The target was an anti-sigma factor antagonist from Bacteroidota: MNITESKAGEINIVSIEGRLDTTNYGELEHHLSSLTDNDEVQILLDLSQLEYISSSGLRILLMFLKKIKAAEGRFMLCSMSNDIKEIFEISGFINIFEIFDDQEAALK

The starting binder was an antibody Fv, with heavy and light variable domains: VH: EVQLVESGGGLVQPGGSLRLSCAASGFSSDDYPMHWVRQAPGKGLEWVASIILSVGLTSYADSVKGRFTISADTSKNTAYLQMNSLRAEDTAVYYCAREYDDSEYYGPGRYAHYWGQGTLVTVSS VL: DIQMTQSPSSLSASVGDRVTITCRASQSISDEELAWYQQKPGKAPKLLIYSASILQSGVPSRFSGSRSGTDFTLTISSLQPEDFATYYCQQSYGFSTFTFGQGTKVELK

The predicted pose of the binder on its target:
């Protein structure tokens, strides 16, 4: 799994490539904690290169949704493949996250 | 010590209503799913409903959608199952169950580590 | 949705026998999404194995879990008197779905 970060105005863009599962969810947690610990709570997670997400990965996203909501921030997701959308639908997560078709839609 | 205690089961007529409670103790609270799983006499386990109160996530098996409502009161560490429009096929032992209650970083998977002893619901005229 | 087909529905075995129970997922799932439970009459289910192959604390080492493709297997290497019970596989995904197999009753014969 590869994670890259960039910034668009006040929004921190975190891009994930590969699989998010039990073997690597701590890496994403570390990146997101670094942002939130520094009061960077405007976060866009770009899932365009995400191939798979396990229950452990979904748990990390839920944890940061709660943490960012408590800090009155914004946690956005974008660019999900059909396979990832199906996973979010099965988990019930499609209705609790703010989801956009791509970065341009999220950043407007 | 972690405990789950179900209550509220009993005999009810078809079309009637019942509310089950699942009191939890020994958990830190809040974010882990609570589940209802039922078992009809001589049958297997069937998942019924789940709740994560902190984000308002609820889900239901198709067999109970529109008739059952899961809720929780975190100040009492208690989950509820409101069962309306009961049918004979809803006759079962209803278990509450909960996933592992560790830190925010606990390990993988979604498993029912903790189970209550169940409460019997009988729907019969 | 993902369906779990468990086989056999029942079996008869003697103390000391090797017992295998299979659970087939209707589509590919991750190991972390599969668990095995034991249930004795009149009792709540008990978690045996999580993440397909990891023994829950306090579970004897004669229990093991494995995977081949979409087939998950629970093995009891040498059946003991206390192992006569019904066994369920369970698939879970996210925070809100649990799908159980139909169960396998292991009986003394």
């Amino acid at each position: 799994m590869n994670i890259t970060e960039s910034k668009a105005g006040e929004i921190n863009i975190v891009s994930i490539e590969g699989r998010l599962d039990t073997t690597n969810y701590g890496e994403l947690e570390h990146h997101l904690s670094s942002l939130t610990d520094n009061d960077e709570v405007q976060i866009l997670l770009d899932l365009s290169q995400l191939e798979y997400i396990s229950s452990s990965g979904l748990r990390i996203l839920l944890m940061f949704l709660k943490k960012i909501k408590a800090a009155e921030g914004r946690f956005m997701l974008c660019s999900m493949s059909n396979d990832i959308k199906e996973i979010f639908e099965i988990s019930g997560f499609i209705n609790i996250f703010e989801i956009f078709d791509d970065q341009e839609a999220a950043l407007k | 010590e972690v405990q789950l205690v179900e209550s509220g089961g009993g005999l009810v007529q078809p079309g009637g209503s019942l509310r089950l409670s699942c009191a939890a103790s020994g958990f830190s609270s809040d974010d882990y799913p609570m589940h209802w799983v039922r078992q009809a006499p001589g049958k297997g386990l069937e998942w019924v409903a789940s709740i994560i109160l902190s984000v308002g996530l609820t889900s239901y098996a198709d067999s109970v959608k529109g008739r059952f409502t899961i809720s929780a009161d975190t100040s009492k560490n208690t989950a509820y199952l409101q069962m309306n429009s009961l049918r004979a096929e809803d006759t079962a032992v209803y278990y509450c169950a909960r996933e592992y209650d560790d830190s925010e970083y606990y390990g993988p998977g979604r498993y029912a580590h903790y189970w209550g002893q169940g409460t019997l619901v009988t729907v019969s005229s | 949705d993902i369906q779990m087909t468990q086989s056999p529905s029942s079996l008869s075995a003697s103390v000391g026998d090797r017992v295998t129970i299979t659970c087939r997922a209707s589509q590919s799932i991750s190991d972390e999404e599969l668990a095995w439970y034991q249930q004795k009459p009149g009792k709540a289910p008990k978690l045996l194995i999580y993440s397909a192959s990891i023994l829950q604390s306090g579970v004897p080492s004669r229990f093991s879990g494995s995977r081949s493709g979409t087939d998950f297997t629970l093995t009891i290497s040498s059946l003991q008197p206390e192992d006569f019970a019904t066994y369920y596989c369970q698939q879970s995904y996210g925070f809100s779905t649990f799908t159980f197999g139909q169960g396998t009753k292991v009986e003394l014969k």

Numbering runs sequentially along each chain, with no antibody scheme. Binder residues are labelled heavy or light, and all others belong to the target. Every structure and effect described here was computed from models of the interface, and none was measured.

The site lay mainly on two helical stretches of the target, S55 to K67 and I87 to I96, and on nearby loops. At the start, light F95 rested against R59, L62 and F93, while light E32 hydrogen-bonded around S54 to S56. Heavy D31 and heavy E99 formed salt bridges with K66 and R59, respectively.

## Variant 1: heavy S54T

Heavy S54T was expected to reduce affinity. The serine in CDR-H2 had only grazed target K66, and with threonine the complex could not be modelled reliably. The added methyl group may have been hard to accommodate, but so faint a contact explained little. The starting sequence remained the working design.

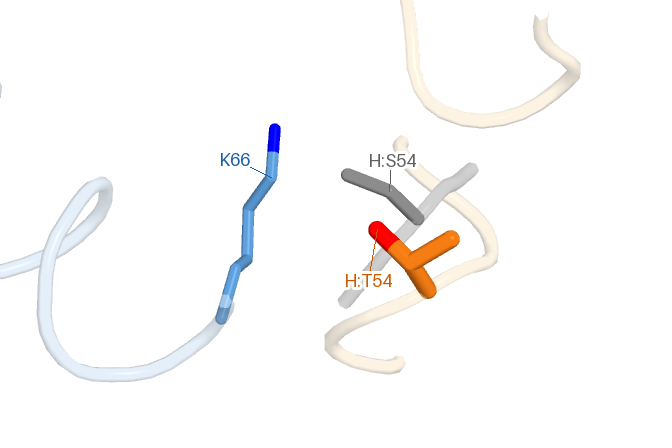
Heavy S54T beside target K66, with the old side chain gray, the new one orange and target residues blue. Only one of the repeated predictions is pictured each time, with dashes for its possible hydrogen bonds; some don't hold up in repeat predictions, and the text doesn't count them.

## Variant 2: heavy R110Y and light S92D

Heavy R110Y with light S92D left expected affinity about the same. Tyrosine removed a positive charge near target R59 and lay against R59 and S55, while aspartate turned a faint contact with S55 into a hydrogen bond. However, heavy V55 lost K66, light F95 lost L62, and light S96 lost its bond to the S91 backbone. Gains and losses perhaps cancelled, and neither substitution was kept.

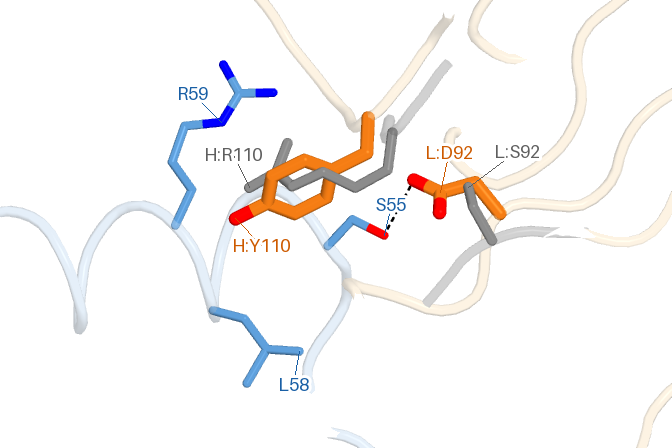
Heavy R110Y and light S92D with target S55, L58 and R59.

## Variant 3: light Y93R and T97V

With light Y93R and T97V, the design was more likely to bind, by the model. The tyrosine in CDR-L3 had touched target L58 and I87 and hydrogen-bonded to the I53 backbone. Arginine gave up L58, kept the other interactions, and both leaned on Y52 and hydrogen-bonded to it. Light position 97 only brushed I90 with either residue, so arginine seemed the likelier contributor, though it was not tested alone. Both substitutions entered the working design.

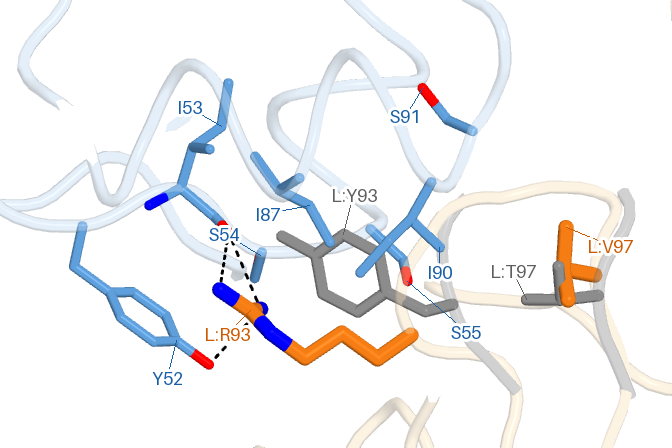
Light Y93R and T97V near target Y52, I53, I87 and I90.

## Variant 4: heavy I52R

Heavy I52R made binding less likely, by the model. Isoleucine in CDR-H2 had been in marginal contact with target L62, and arginine met that leucine more fully. Placing a charge beside a hydrophobic side chain may have cost more than the contact returned. Isoleucine stayed.

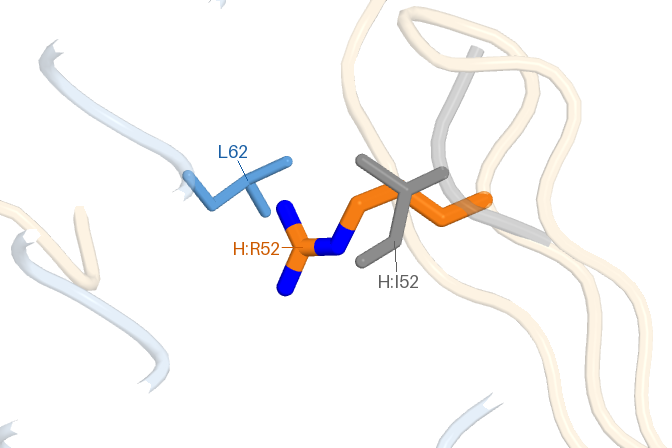
Heavy I52R next to target L62.

## Variant 5: heavy Y106W

No clear change in affinity was expected from heavy Y106W. In the working design, this CDR-H3 tyrosine skimmed target Y25 and M63, whereas tryptophan settled against R59 and L62. The larger ring found new partners without evident benefit and was not adopted.

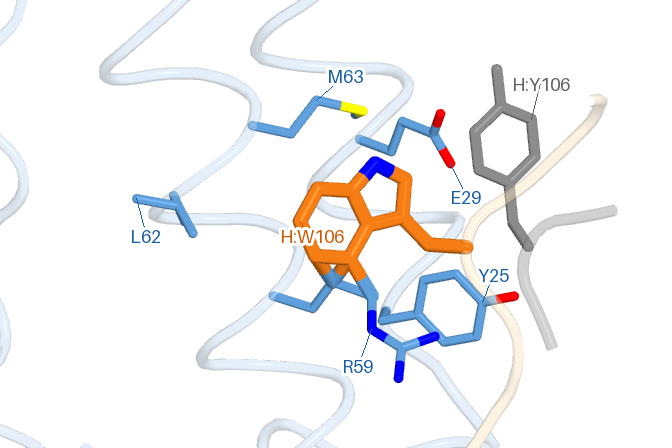
Heavy Y106W among target Y25, E29, R59, L62 and M63.

## Variant 6: light G94A and F95Y

Together, light G94A and F95Y were expected to enhance affinity. Glycine had made only glancing contacts, while alanine fitted against target I90 and S91. Tyrosine preserved the phenylalanine's contacts with L58, R59, L62 and F93, added S55, and hydrogen-bonded to R59. An aromatic ring with a polar tip plausibly suited this hydrophobic patch bordered by arginine. Heavy Y106 also gained a hydrogen bond to E29. The pair was carried forward, with the credit undivided.

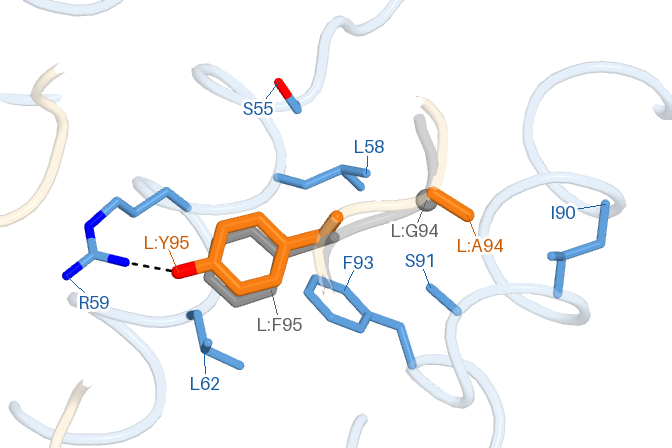
Light G94A and F95Y with target S55, L58, R59, L62, I90, S91 and F93.

## Variant 7: heavy V55T and light A94M

Combining heavy V55T with light A94M made the design far less likely to bind, by the model, and no trustworthy binding arrangement emerged. Valine had touched target L62, K66 and I96, and alanine had sat against I90 and S91. Threonine might have brought a hydroxyl into largely nonpolar surroundings, or methionine might have been too long for the alanine's space. Either could have been responsible, and both were discarded.

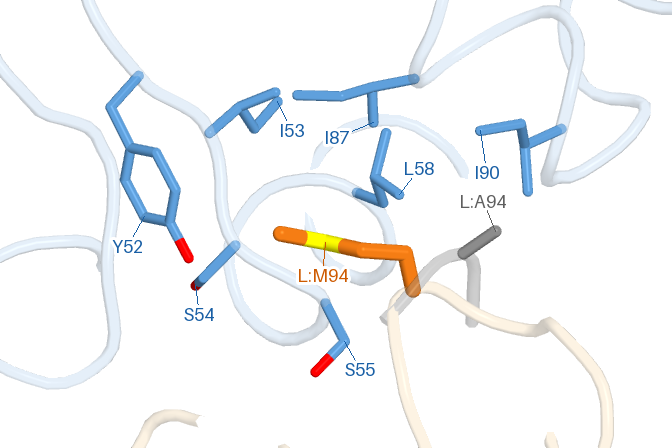
Light A94M near target S55, L58, I87 and I90.

## Variant 8: heavy I52Y and L57H

Heavy I52Y and L57H were expected to reduce affinity. Tyrosine contacted target L62, as isoleucine now did. Histidine retained the leucine's contacts with G92, F93 and I96 and added a hydrogen bond to the S91 backbone, while light E32 gained contact with S56. These contacts did not account for the decline, although the nonpolar surface may have preferred aliphatic partners. The working design was unchanged.

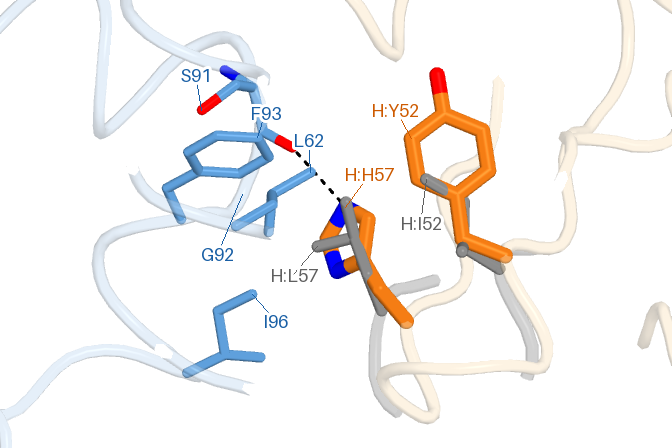
Heavy I52Y and L57H with target L62, S91, G92, F93 and I96.

## Variant 9: light Y95D

A large reduction in affinity was expected from light Y95D. The short aspartate hardly reached target S55, L58, R59 or F93, and it lost both L62 and the hydrogen bond to R59. Light R93 also lost its bond to the I53 backbone, among other shifts. A negative charge near R59 apparently could not replace a ring covering the hydrophobic patch, so tyrosine was retained.

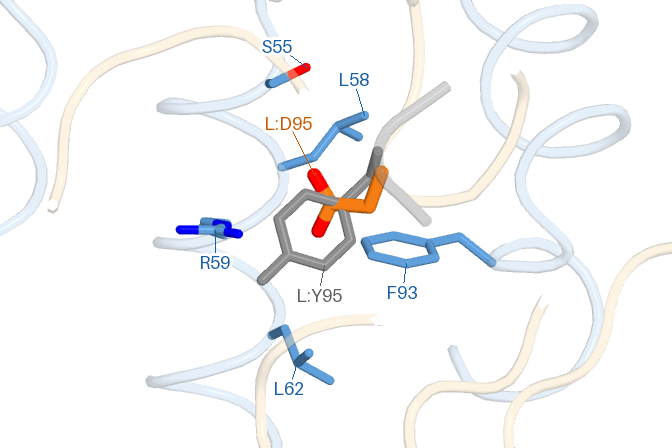
Light Y95D facing target S55, L58, R59, L62 and F93.

## Variant 10: light E33S

Light E33S left the design less likely to bind, by the model. This CDR-L1 glutamate had lain against target S55 and hydrogen-bonded to its backbone. Serine kept only a faint contact, probably because it was too short, and the bond between heavy Y106 and E29 also disappeared. Glutamate stayed.

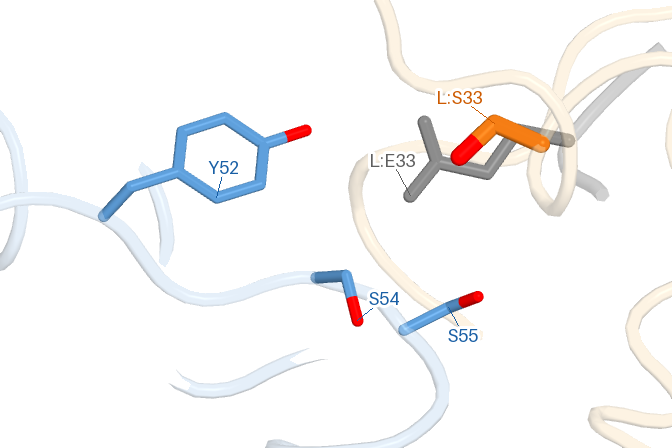
Light E33S near target Y52, S54 and S55.

## Variant 11: light E32L

Light E32L was expected to reduce affinity sharply. The glutamate had hydrogen-bonded to target T22, S54, S55 and S56, including the S56 backbone. Near the start of a helix, hydroxyls and exposed backbone amides make good partners for a carboxylate. Leucine could accept no such bonds, which may be why the model found no dependable placement for the binder. The substitution was dropped.

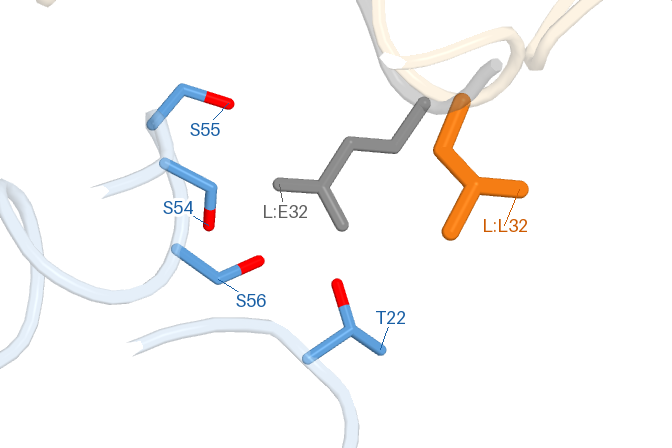
Light E32L, laid onto the earlier design's pose, with target T22, S54, S55 and S56.

## Variant 12: light R93Q and V97F

By the model, light R93Q with V97F was less likely to bind. Glutamine lost the arginine's contact with target Y52 and its bond to the I53 backbone, and only grazed I87 and I90. Phenylalanine, like valine, scarcely met I90. Light S96 regained its bond to S91, but heavy Y106 lost E29 and light Y95 lost S55. The missing arginine contacts were a plausible, unproven cause, and neither change was kept.

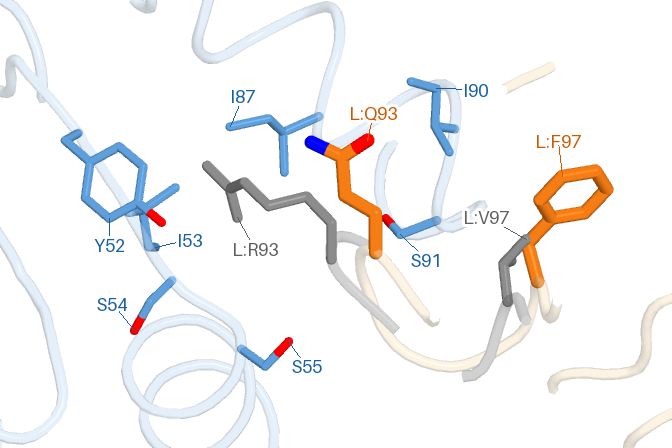
Light R93Q and V97F near target Y52, I53, I87 and I90.

## Variant 13: heavy D31M and light A94V

Heavy D31M with light A94V was expected to reduce affinity greatly. Methionine exchanged the CDR-H1 salt bridge with target K66 for contacts with L62 and M63. Valine added I87 to the alanine's contacts with I90 and S91. The broken charge pair, crowding by the branched valine, or both could have outweighed the new nonpolar contacts. Both were set aside.

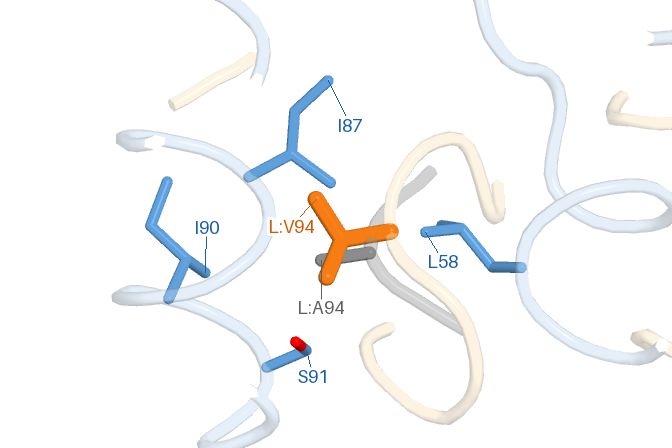
Light A94V against target L58, I87, I90 and S91.

## Variant 14: heavy P108E

Heavy P108E made binding more likely, by the model. Neither residue had a persistent target contact, although light S30 gained a hydrogen bond to Y52. Direct contacts thus left the result unexplained; removing proline may have let CDR-H3 adjust its shape. Glutamate joined the working design.

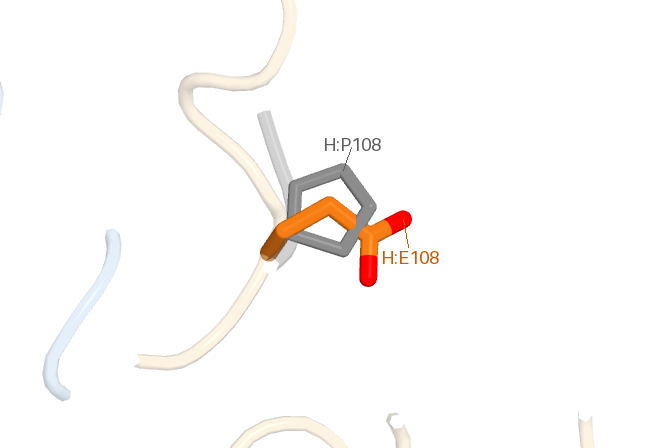
Heavy P108E, with no target residue close enough to be drawn.

## Variant 15: light R93K

Light R93K was expected to reduce affinity. Lysine kept the positive charge and the contact with target Y52, but lost I87 and the bond to the I53 backbone. In CDR-H3, heavy Y106 also shifted from Y25, R59 and I60 toward L62 and K66. Charge alone seemed insufficient, suggesting that arginine's reach and flat hydrogen-bonding group mattered. Arginine was retained.

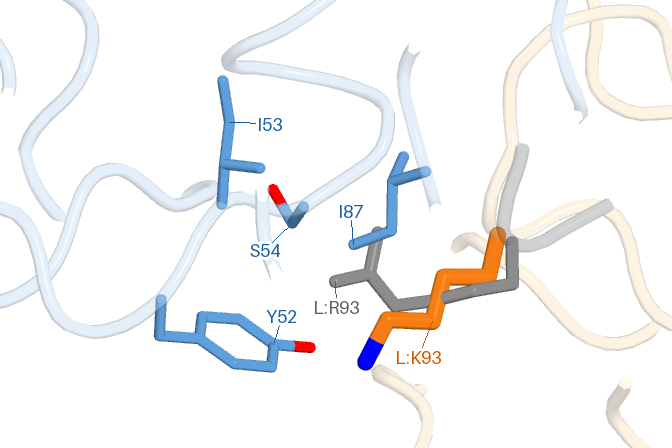
Light R93K with target Y52, I53, S54 and I87.

## Variant 16: heavy G107V

Enhanced affinity was expected from heavy G107V. The glycine backbone had hydrogen-bonded to target T22, whereas valine lay against L62. Heavy R110 gained hydrogen bonds to S55 and S56, while heavy Y106 lost I60 and M63 and light V97 lost I90. CDR-H3 appeared to have rearranged, so the benefit may have extended beyond the valine's own contact. The substitution was kept.

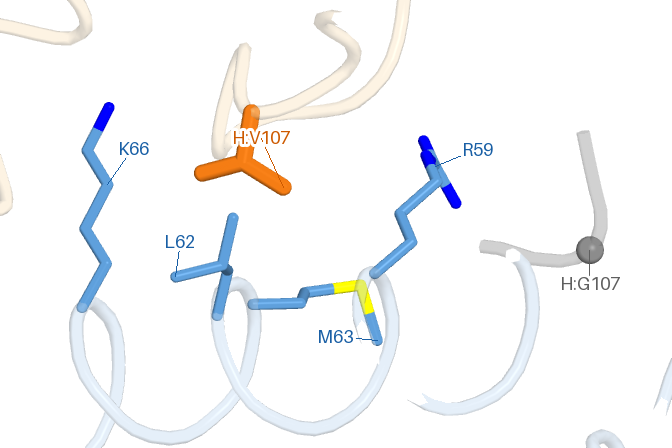
Heavy G107V, with the old binder laid onto the new pose, near target R59, L62, M63 and K66.

## The final design

The best design carried heavy G107V and P108E with light Y93R, G94A, F95Y and T97V. It was far more likely to bind than the start, by the model, and its interface was predicted with confidence.

Its sequence was: VH: EVQLVESGGGLVQPGGSLRLSCAASGFSSDDYPMHWVRQAPGKGLEWVASIILSVGLTSYADSVKGRFTISADTSKNTAYLQMNSLRAEDTAVYYCAREYDDSEYYVEGRYAHYWGQGTLVTVSS VL: DIQMTQSPSSLSASVGDRVTITCRASQSISDEELAWYQQKPGKAPKLLIYSASILQSGVPSRFSGSRSGTDFTLTISSLQPEDFATYYCQQSRAYSVFTFGQGTKVELK

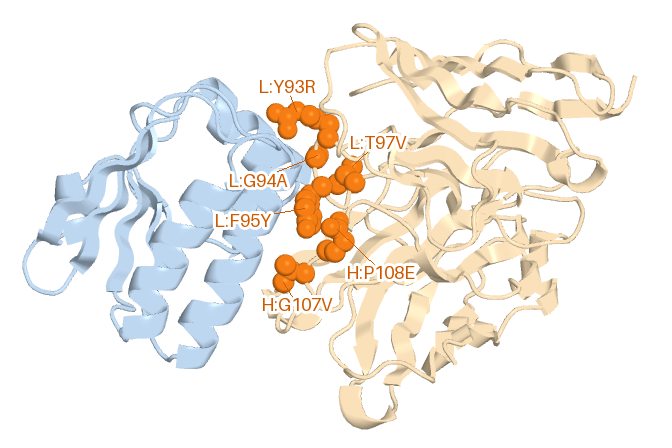
The final complex, with the target pale blue, the binder pale orange and side chains that differ from the start as orange spheres.

The predictions favored an aromatic ring at light 95 over target L58, R59, L62 and F93, and arginine at light 93 reaching Y52, I53 and I87. Between them, light 94 did best as alanine, though larger residues were tried only in pairs. Glutamates at light 32 and 33 suited the polar region around S55 and S56.

On the heavy chain, they favored valine at 107 against target L62 and glutamate over proline at 108. Less certainly, they supported aliphatic residues at 52, 55 and 57 near the target's hydrophobic surface, and aspartate at 31 opposite K66. The changes to avoid, by these models, were trading the light 95 ring for aspartate, removing either light-chain carboxylate, shortening light R93, and placing arginine at heavy 52 or threonine at heavy 54.